The binder, an antibody Fv, covers a largely helical surface of the anti-sigma F factor antagonist, where hydrophobic side chains lie among lysines and arginines. Nothing here is measured in a lab: every structure and every effect is a computed prediction.

Target sequence: MKIEFQKKSSALIVKIQGEIDHHCAAIIREKIEKEYQKSDTKNLVFDFEFVTFMDSSGIGMVIGRYKNVLAYGGKTAVVNANEKVSKIFQMAGMQKIIPQYQSVAEALQQMGGVKNAV

Starting design: VH: QVQLVQSGAEVKKPGSSVKVSCKASGGSIRDLIISWVRQAPGQGLEWMGWINGYAGLINYAQKFQGRVIITADESSNTAYMELNSLKSEDTAVYYCAKEVLIFDDDDDGHYFSVIGIWGQGTMVTVSS VL: DIVLTQTPLSLPVSLGDQASISCRSSQSLLQGNFGTYLHWYLQKPGQSPKLLIYKVSNRASGVPDRFSGSGSGTDFTLKISRVEAEDLGVYFCSQSLPSSPETFGAGTKLELK

The two are predicted to dock like this:
């Protein structure tokens, strides 16, 4: 499991590679908390392009970050989730609170963080 | 504590439209998931749709797709449900309701939502 | 759509009685490890519905402990250990499985004999 951070347009973009399960969910949570506080951003974008698996612990981690971001007045989004990860999101009912987009650029546009150059 | 106050009763003719308002107090409508549910006289409850204005998410029941428009206006702290092409069968009490978000005690909480806090209801009567 | 069948449709009681209301779902309401999405509401005469029980057995805030819920899969029960006058009204079960439209049972009227 690898995690990378990018700051863009008042959003913290979190790119995760591998499986998100009970073994790494707490580690991911702690790393995001530290980077979110440090980065002076409001919004959070999970980039799941290279996420191969997610279980209920991974869902809990995402929900916990959503709750924290909401408390600071920010928005949370997910991008690039594969069909399997999207299905677990649906089964958890997360489509009511966390939108999914097809790219980071689309997510930033919908959050009002990126102005279109075109 | 959030409270939901709805607009007053309406009498409408068939073919017209109605727009019911649902004003939130004790919290921002932006932070709420608002569902709309109706109850025809002497009948059960029928879900119509929900909106999460903060996340930009909306979902409509298939039965009402194309006739219902659900919106939320942050500046007035009010959600709206508009039902078009009214028929006598649309005579009902229309409720807005806030979904209750349930988390664990810690920040790595598990999430659940359920319709929990209801407005007082708005009677809409469709008759000639 | 998921059909919820409540029995009985009318339940006459005396105050202090135990009461039991059944709800049967046309399909399982268990969603993997996320739990079972069956809920109970009470609608008193002239009032809007109020949440009593969520996810089978969890009492909503302010709901007395004389209310309890149980069941699994497709069969669920709401029990009232000692009926009080404030408990009279219509009880609805509902389901909110994420992949399906929310649906409600037809209701059970709890009324005095």
């Amino acid at each position: 499991m690898k995690i990378e951070f990018q700051k863009k347009s008042s959003a913290l973009i979190v790119k995760i590679q591998g499986e998100i399960d009970h073994h790494c969910a707490a580690i991911i949570r702690e790393k995001i908390e530290k980077e979110y506080q440090k980065s002076d951003t409001k919004n959070l974008v999970f980039d799941f392009e290279f996420v191969t698996f997610m279980d209920s612990s991974g869902i809990g981690m995402v929900i916990g970050r959503y709750k924290n971001v909401l408390a600071y007045g920010g928005k949370t989004a997910v991008v690039n989730a594969n069909e399997k990860v999207s299905k677990i999101f649906q089964m958890a009912g997360m489509q009511k609170i966390i939108p999914q987009y097809q790219s980071v650029a689309e997510a930033l546009q919908q959050m009002g963080g990126v102005k279109n150059a075109v | 504590q959030v409270q939901l106050v709805q607009s007053g009763a309406e009498v409408k003719k068939p073919g017209s439209s109605v727009k019911v308002s649902c004003k939130a107090s004790g919290g921002s409508i932006r932070d709420l998931i608002i569902s709309w549910v109706r109850q025809a006289p002497g009948q059960g409850l029928e879900w119509m749709g929900w909106i999460n204005g903060y996340a930009g998410l909306i979902n409509y029941a298939q039965k009402f797709q194309g006739r219902v428009i659900i919106t939320a206006d942050e500046s007035s702290n009010t959600a709206y449900m508009e039902l078009n092409s009214l028929k006598s069968e649309d005579t009902a009490v229309y409720y807005c309701a806030k979904e209750v978000l349930i988390f664990d005690d810690d920040d790595d909480g598990h999430y659940f939502s359920v319709i929990g806090i209801w407005g007082q209801g708005t009677m809409v009567t469709v008759s000639s | 759509d998921i059909v919820l069948t409540q029995t009985p449709l009318s339940l006459p009681v005396s105050l202090g009685d135990q009461a039991s209301i059944s709800c049967r779902s046309s399909q399982s309401l268990l969603q993997g490890n996320f739990g079972t999405y069956l809920h109970w509401y009470l609608q008193k005469p002239g009032q809007s519905p109020k949440l009593l029980i969520y996810k089978v057995s969890n009492r909503a805030s302010g709901v007395p402990d004389r209310f309890s819920g149980s069941g699994s899969g497709t069969d669920f029960t709401l029990k009232i250990s000692r009926v009080e006058a404030e408990d009279l009204g219509v009880y609805f079960c509902s389901q909110s499985l994420p992949s399906s439209p929310e649906t409600f049972g037809a209701g059970t009227k709890l009324e005095l004999k």

Numbering is sequential along each chain. Binder residues are marked VH or VL, and all others belong to the target. Each candidate is made from the best design so far and compared with it.

## VH Ile33 to Asn

What happens when VH Ile33 to Asn makes this CDR-H1 position polar? The candidate is predicted to bind far more weakly. Isoleucine rests against target Lys96, probably cushioning its hydrocarbon stem. With asparagine, the complex cannot be placed reliably, and the starting design stays.

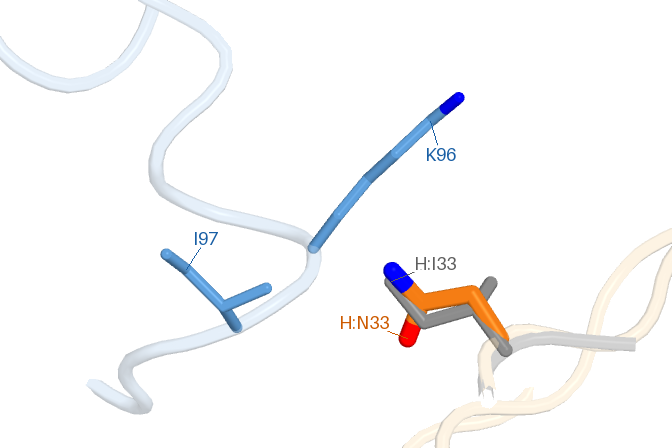
VH Ile33 to Asn is overlaid on the earlier pose near Lys96 and Ile97, with the old side chain gray, the new one orange and target residues blue. Dashes in these pictures mark polar contacts in a single prediction; the description keeps to bonds found in a majority of the models.

## VH Ser113 to Val

How does VH Ser113 to Val, in CDR-H3, fare? The modelled interaction gets weaker. Serine only grazes Lys96, and valine makes no lasting contact. VH Asp108 also loses its salt bridge to Arg65, suggesting that the branched side chain disturbs the loop.

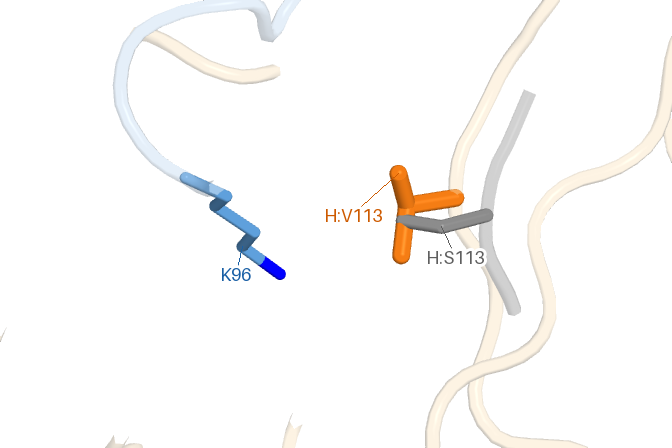
VH Ser113 to Val is shown with target Lys96.

## VH Ile33 to Asp

What does VH Ile33 to Asp do beside the positive Lys96? The predicted effect is strongly negative. As with asparagine, no trustworthy pose emerges. An opposite charge apparently cannot replace isoleucine's nonpolar contact.

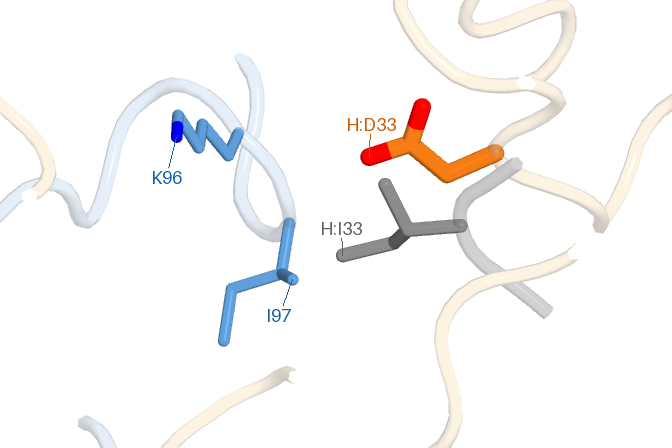
VH Ile33 to Asp is shown with target Lys96 and Ile97.

## VH Ser113 to Met

What about a longer, flexible side chain, with VH Ser113 to Met? This candidate is expected to be a much weaker binder. Methionine reaches Ile97, but the pose shifts: VH Leu57 leaves Lys96 and Ile97, and VH Tyr54 loses its hydrogen bond to Gly74. Both substitutions at VH position 113 suggest little room there.

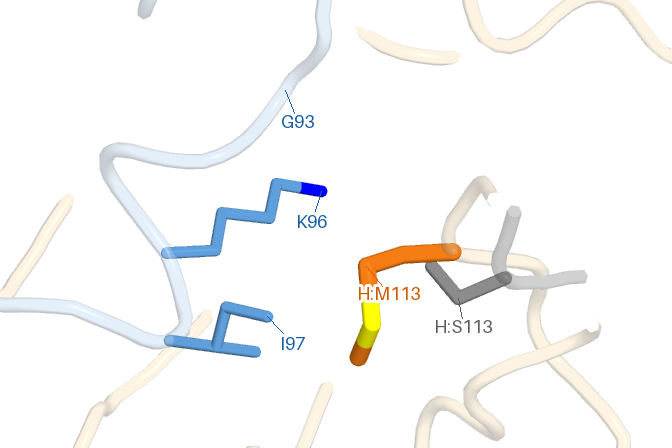
VH Ser113 to Met is shown with target Gly93, Lys96 and Ile97.

## VL Ser99 to Thr

What does one added methyl do in CDR-L3, with VL Ser99 to Thr? The predicted effect is positive. Serine has no stable contact, whereas threonine meets Gln90 and Met91, and VL Pro98 gains Ala92. The added packing seems to outweigh a lost salt bridge between VH Asp108 and Arg65. This edit is carried forward.

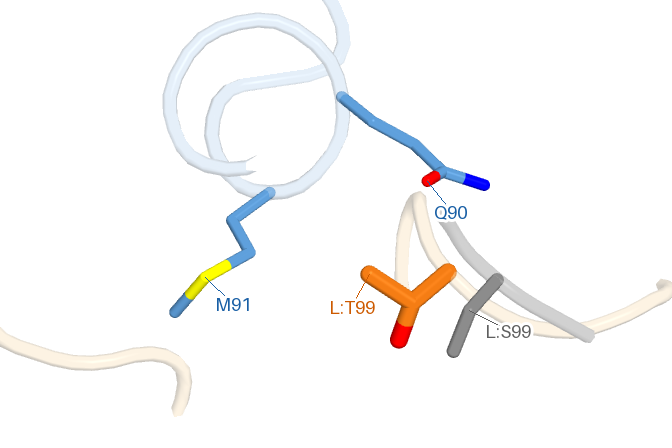
VL Ser99 to Thr is shown with target Gln90 and Met91.

## VH Asn52 to Met

How does CDR-H2 respond to VH Asn52 to Met? The modelled interaction gets much weaker. Asparagine hydrogen-bonds to the backbone of Lys96, which methionine's side chain cannot do. The binder's placement becomes uncertain, suggesting that this bond helps anchor it.

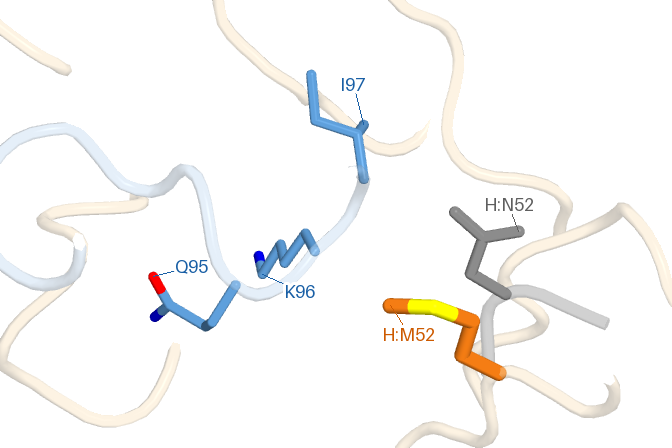
VH Asn52 to Met is shown with target Gln95, Lys96 and Ile97.

## VH 54 and 103, VL 33

What follows from combining VH Tyr54 to Gly, VH Phe103 to Leu and VL Asn33 to Ser? The candidate is predicted to bind more weakly. Glycine gives up tyrosine's contact with Leu70 and its hydrogen bonds to the Gly73 and Gly74 backbone. Leucine keeps Lys67 but loses Ile63 and Tyr66, and serine drops the hydrogen bond to Ser56. Any of these losses could contribute.

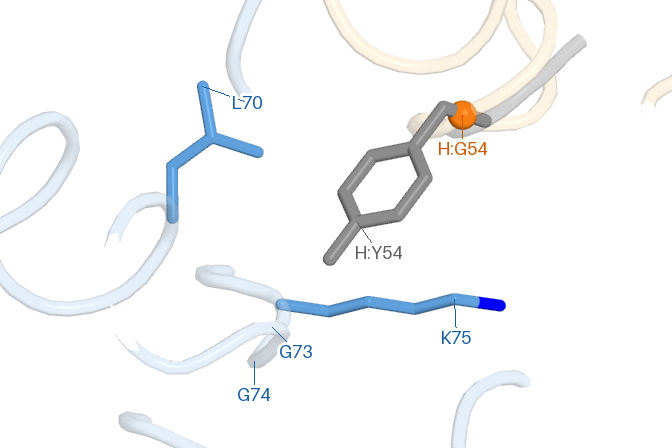
VH Tyr54 to Gly is shown with target Leu70, Gly73, Gly74 and Lys75.

## VH Asp107 to Pro

What happens when VH Asp107 to Pro removes a charge from CDR-H3? The modelled interaction gets stronger. Aspartate lies against Arg29, while proline only brushes it and nearby residues. However, VH Asp108 regains its Arg65 salt bridge and meets Met61, and VH His110 hydrogen-bonds to the Ser56 backbone. Proline's rigid ring may set the loop in a favorable shape. The edit is kept.

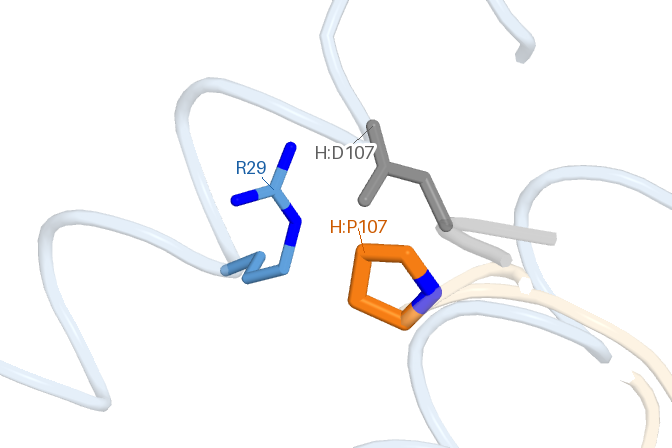
VH Asp107 to Pro is shown with target Arg29.

## VL Thr99 to Ile

What comes of swapping a hydroxyl for more hydrocarbon, with VL Thr99 to Ile? Predicted binding is essentially unchanged. Both side chains touch Gln90 and Met91, so their shared branched shape may matter more than polarity. Threonine stays.

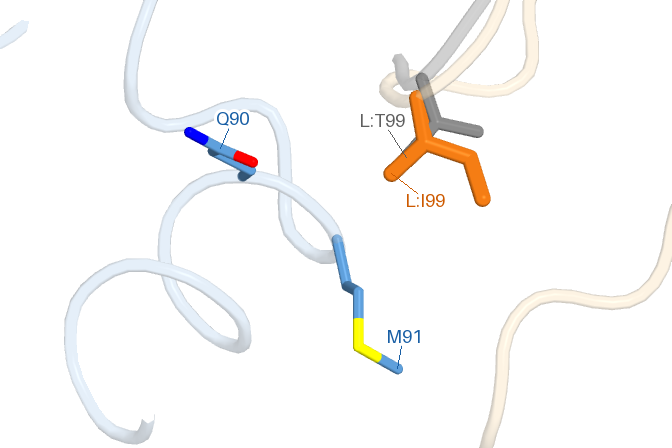
VL Thr99 to Ile is shown with target Gln90 and Met91.

## VH 54 and 113, VL 34

How do VH Tyr54 to Phe, VH Ser113 to Gly and VL Phe34 to Pro fare together? The result is expected to be a far weaker binder. Phenylalanine moves toward Pro99 and Met111, losing tyrosine's hydrogen bonds. Glycine forfeits the hydrogen bond that serine now makes to Lys96, and proline abandons Ser56, Ile59, Met91 and Ala92. The blame cannot be assigned to one edit.

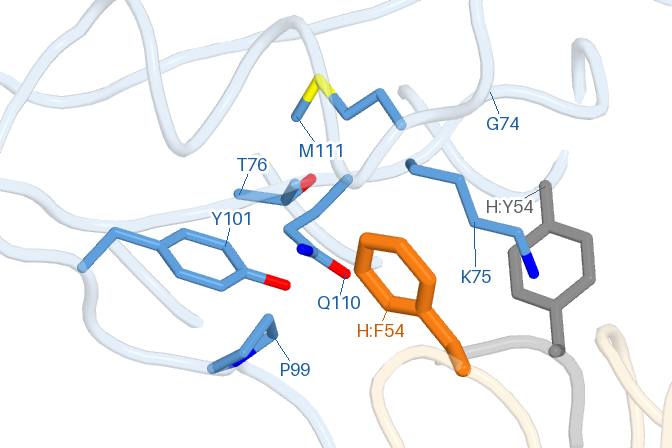
VH Tyr54 to Phe is shown with target residues including Gly74, Lys75, Pro99 and Met111.

## VH 55, 110 and 111

What is the effect of VH Ala55 to Pro, VH His110 to Phe and VH Tyr111 to Phe? The predicted effect is negative. Proline meets Pro99, and both phenylalanines find nonpolar contacts, but the hydrogen bonds to the Ser56 and Gly93 backbones vanish. VH Tyr54 also loses Leu70, Gly73 and Gly74, perhaps displaced by the neighboring proline.

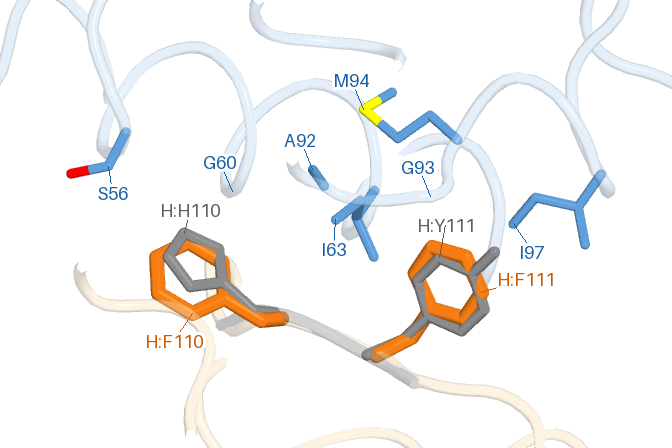
VH Tyr111 to Phe and VH His110 to Phe are shown with target residues including Ser56, Ile63, Gly93 and Ile97.

## VH Tyr111 to Phe

And VH Tyr111 to Phe alone? The modelled interaction holds steady. The ring keeps Ile63, Gly93 and Ile97 and adds Met94, so the hydrogen bond to Gly93 looks dispensable. The previous setback therefore probably involves the other edits. Tyrosine stays.

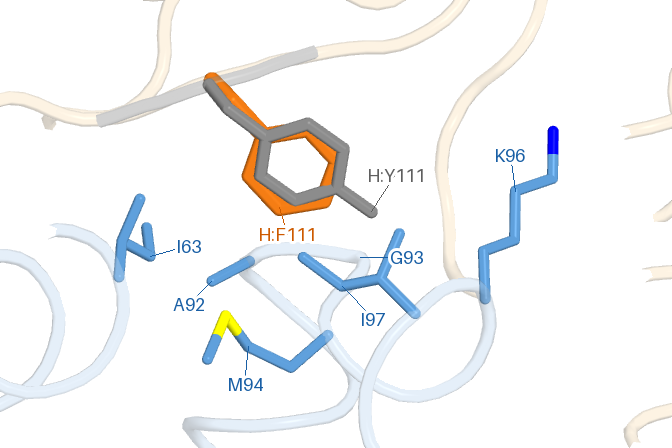
VH Tyr111 to Phe is shown with target residues including Ile63, Gly93, Met94 and Ile97.

## VH Leu57 to Trp

What does a bigger hydrophobic group do in CDR-H2, with VH Leu57 to Trp? The candidate is predicted to bind much more weakly. Tryptophan touches Lys96, Ile97 and Pro99 just as leucine does, but VH Tyr54 loses Leu70 and its hydrogen bonds to Gly73 and Gly74. The bulk may push the loop out of place.

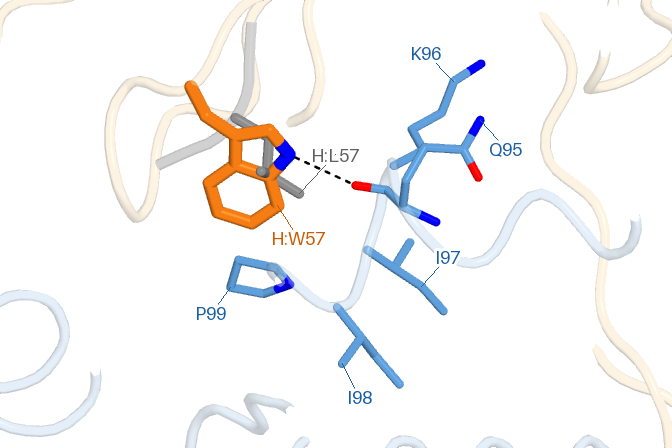
VH Leu57 to Trp is shown with target Gln95 through Pro99.

## VH Tyr111 to Met

How does VH Tyr111 to Met, trading a ring for a chain, turn out? It is expected to give a weaker binder. Methionine keeps Ile63 and Ile97 and gains Tyr66 and Met94, but loses Gly93, and VH Tyr54 again slips. Since phenylalanine is tolerated, the aromatic ring seems to be what counts.

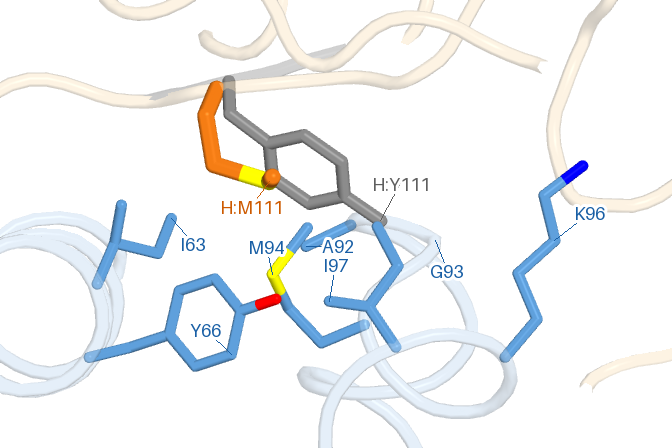
VH Tyr111 to Met is shown with target residues including Ile63, Tyr66, Met94 and Ile97.

## VH 101, 103 and 113

What happens to CDR-H3 with VH Leu101 to Tyr, VH Phe103 to Arg and VH Ser113 to Pro? The modelled interaction gets far weaker. Tyrosine trades Ile97 for Lys67, and proline loses the hydrogen bond to Lys96. Arginine replaces phenylalanine's packing with a positive charge near Lys67. Repulsion is plausible, though no edit is isolated.

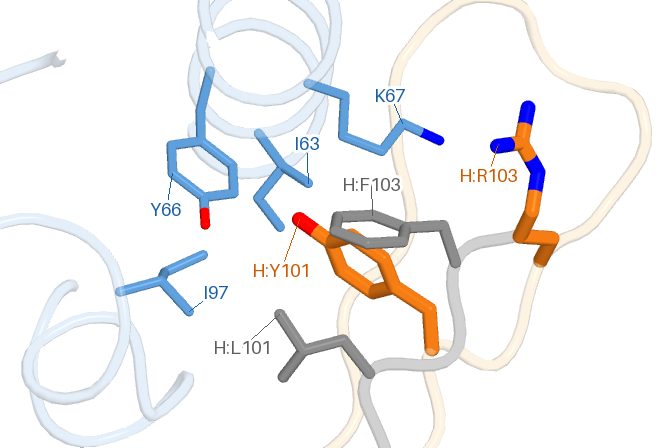
VH Phe103 to Arg and VH Leu101 to Tyr are shown with target Ile63, Tyr66, Lys67 and Ile97.

## VH Ala55 to Leu

What does VH Ala55 to Leu bring to CDR-H2? The predicted effect is negative. Alanine skims Ile97 and Pro99, while leucine presses against Lys75 and Ile97. Meanwhile VH Ile33 loses Lys96, and VH Tyr54 loses Leu70 and its bond to Gly74. The new contacts seem to crowd out better ones.

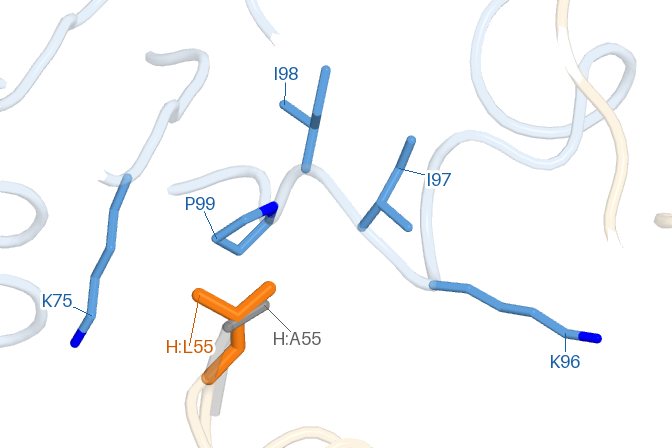
VH Ala55 to Leu is shown with target Lys75 and Lys96 through Pro99.

## VH 109 and 110, VL 33

Where do VH Gly109 to Pro, VH His110 to Leu and VL Asn33 to Asp lead? The candidate is predicted to bind more tightly. Proline settles against Ile63 and Gly64, where glycine scarcely reached the helix. Leucine gives up histidine's hydrogen bond but covers Ser56 and Ile59. Aspartate hydrogen-bonds to Ser56, which asparagine was only grazing. All three edits are kept, and the credit cannot be divided.

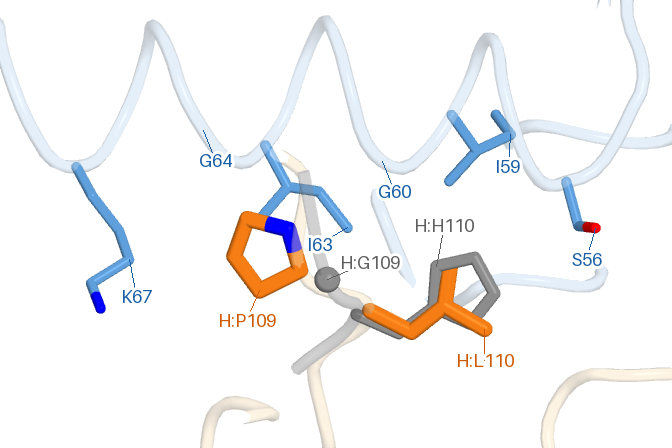
VH His110 to Leu and VH Gly109 to Pro are shown with target residues including Ser56, Ile59, Ile63 and Gly64.

## What this target wants

The best design overall carries VH Pro107, Pro109 and Leu110 with VL Asp33 and Thr99. It is predicted to bind far more tightly than the start, with a confidently modelled interface.

Final design: VH: QVQLVQSGAEVKKPGSSVKVSCKASGGSIRDLIISWVRQAPGQGLEWMGWINGYAGLINYAQKFQGRVIITADESSNTAYMELNSLKSEDTAVYYCAKEVLIFDDDPDPLYFSVIGIWGQGTMVTVSS VL: DIVLTQTPLSLPVSLGDQASISCRSSQSLLQGDFGTYLHWYLQKPGQSPKLLIYKVSNRASGVPDRFSGSGSGTDFTLKISRVEAEDLGVYFCSQSLPTSPETFGAGTKLELK

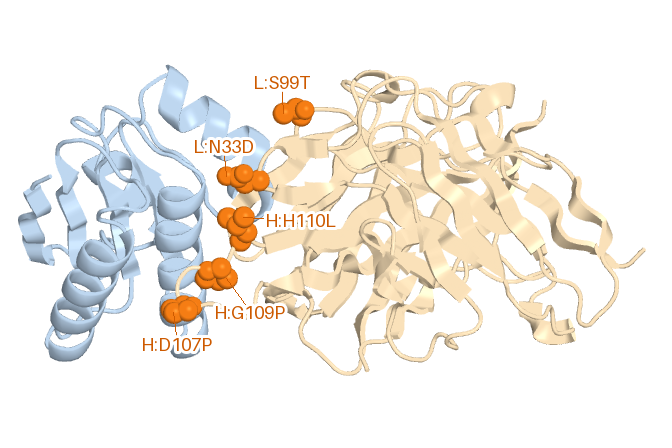
The final complex shows the target in pale blue, the binder in pale orange and side chains that differ from the start as orange spheres.

The predictions favor surrounding Lys96 with nonpolar VH Ile33, Trp50 and Leu57, hydrogen bonds from VH Asn52 and Ser113, and a salt bridge from VH Glu99. Nearby, VH Tyr54 holds the Gly73 to Lys75 stretch, and its contacts often fade in weaker candidates.

Over the helices, they favor an aromatic ring at VH 111, proline at VH 107 and a branched side chain at VL 99. VH Phe103 and VL Phe34 cover hydrophobic patches, and acidic VH Asp108 pairs with Arg29 and Arg65. VH Pro109, VH Leu110 and VL Asp33 are supported only as a set.

The predictions disfavor small polar replacements at VH 33, losing the hydrogen bond at VH 52, and added bulk at VH 55, 57 or 113. Positive charge beside Lys67 is also suspect. A new contact seems to pay only when the main anchors stay in place.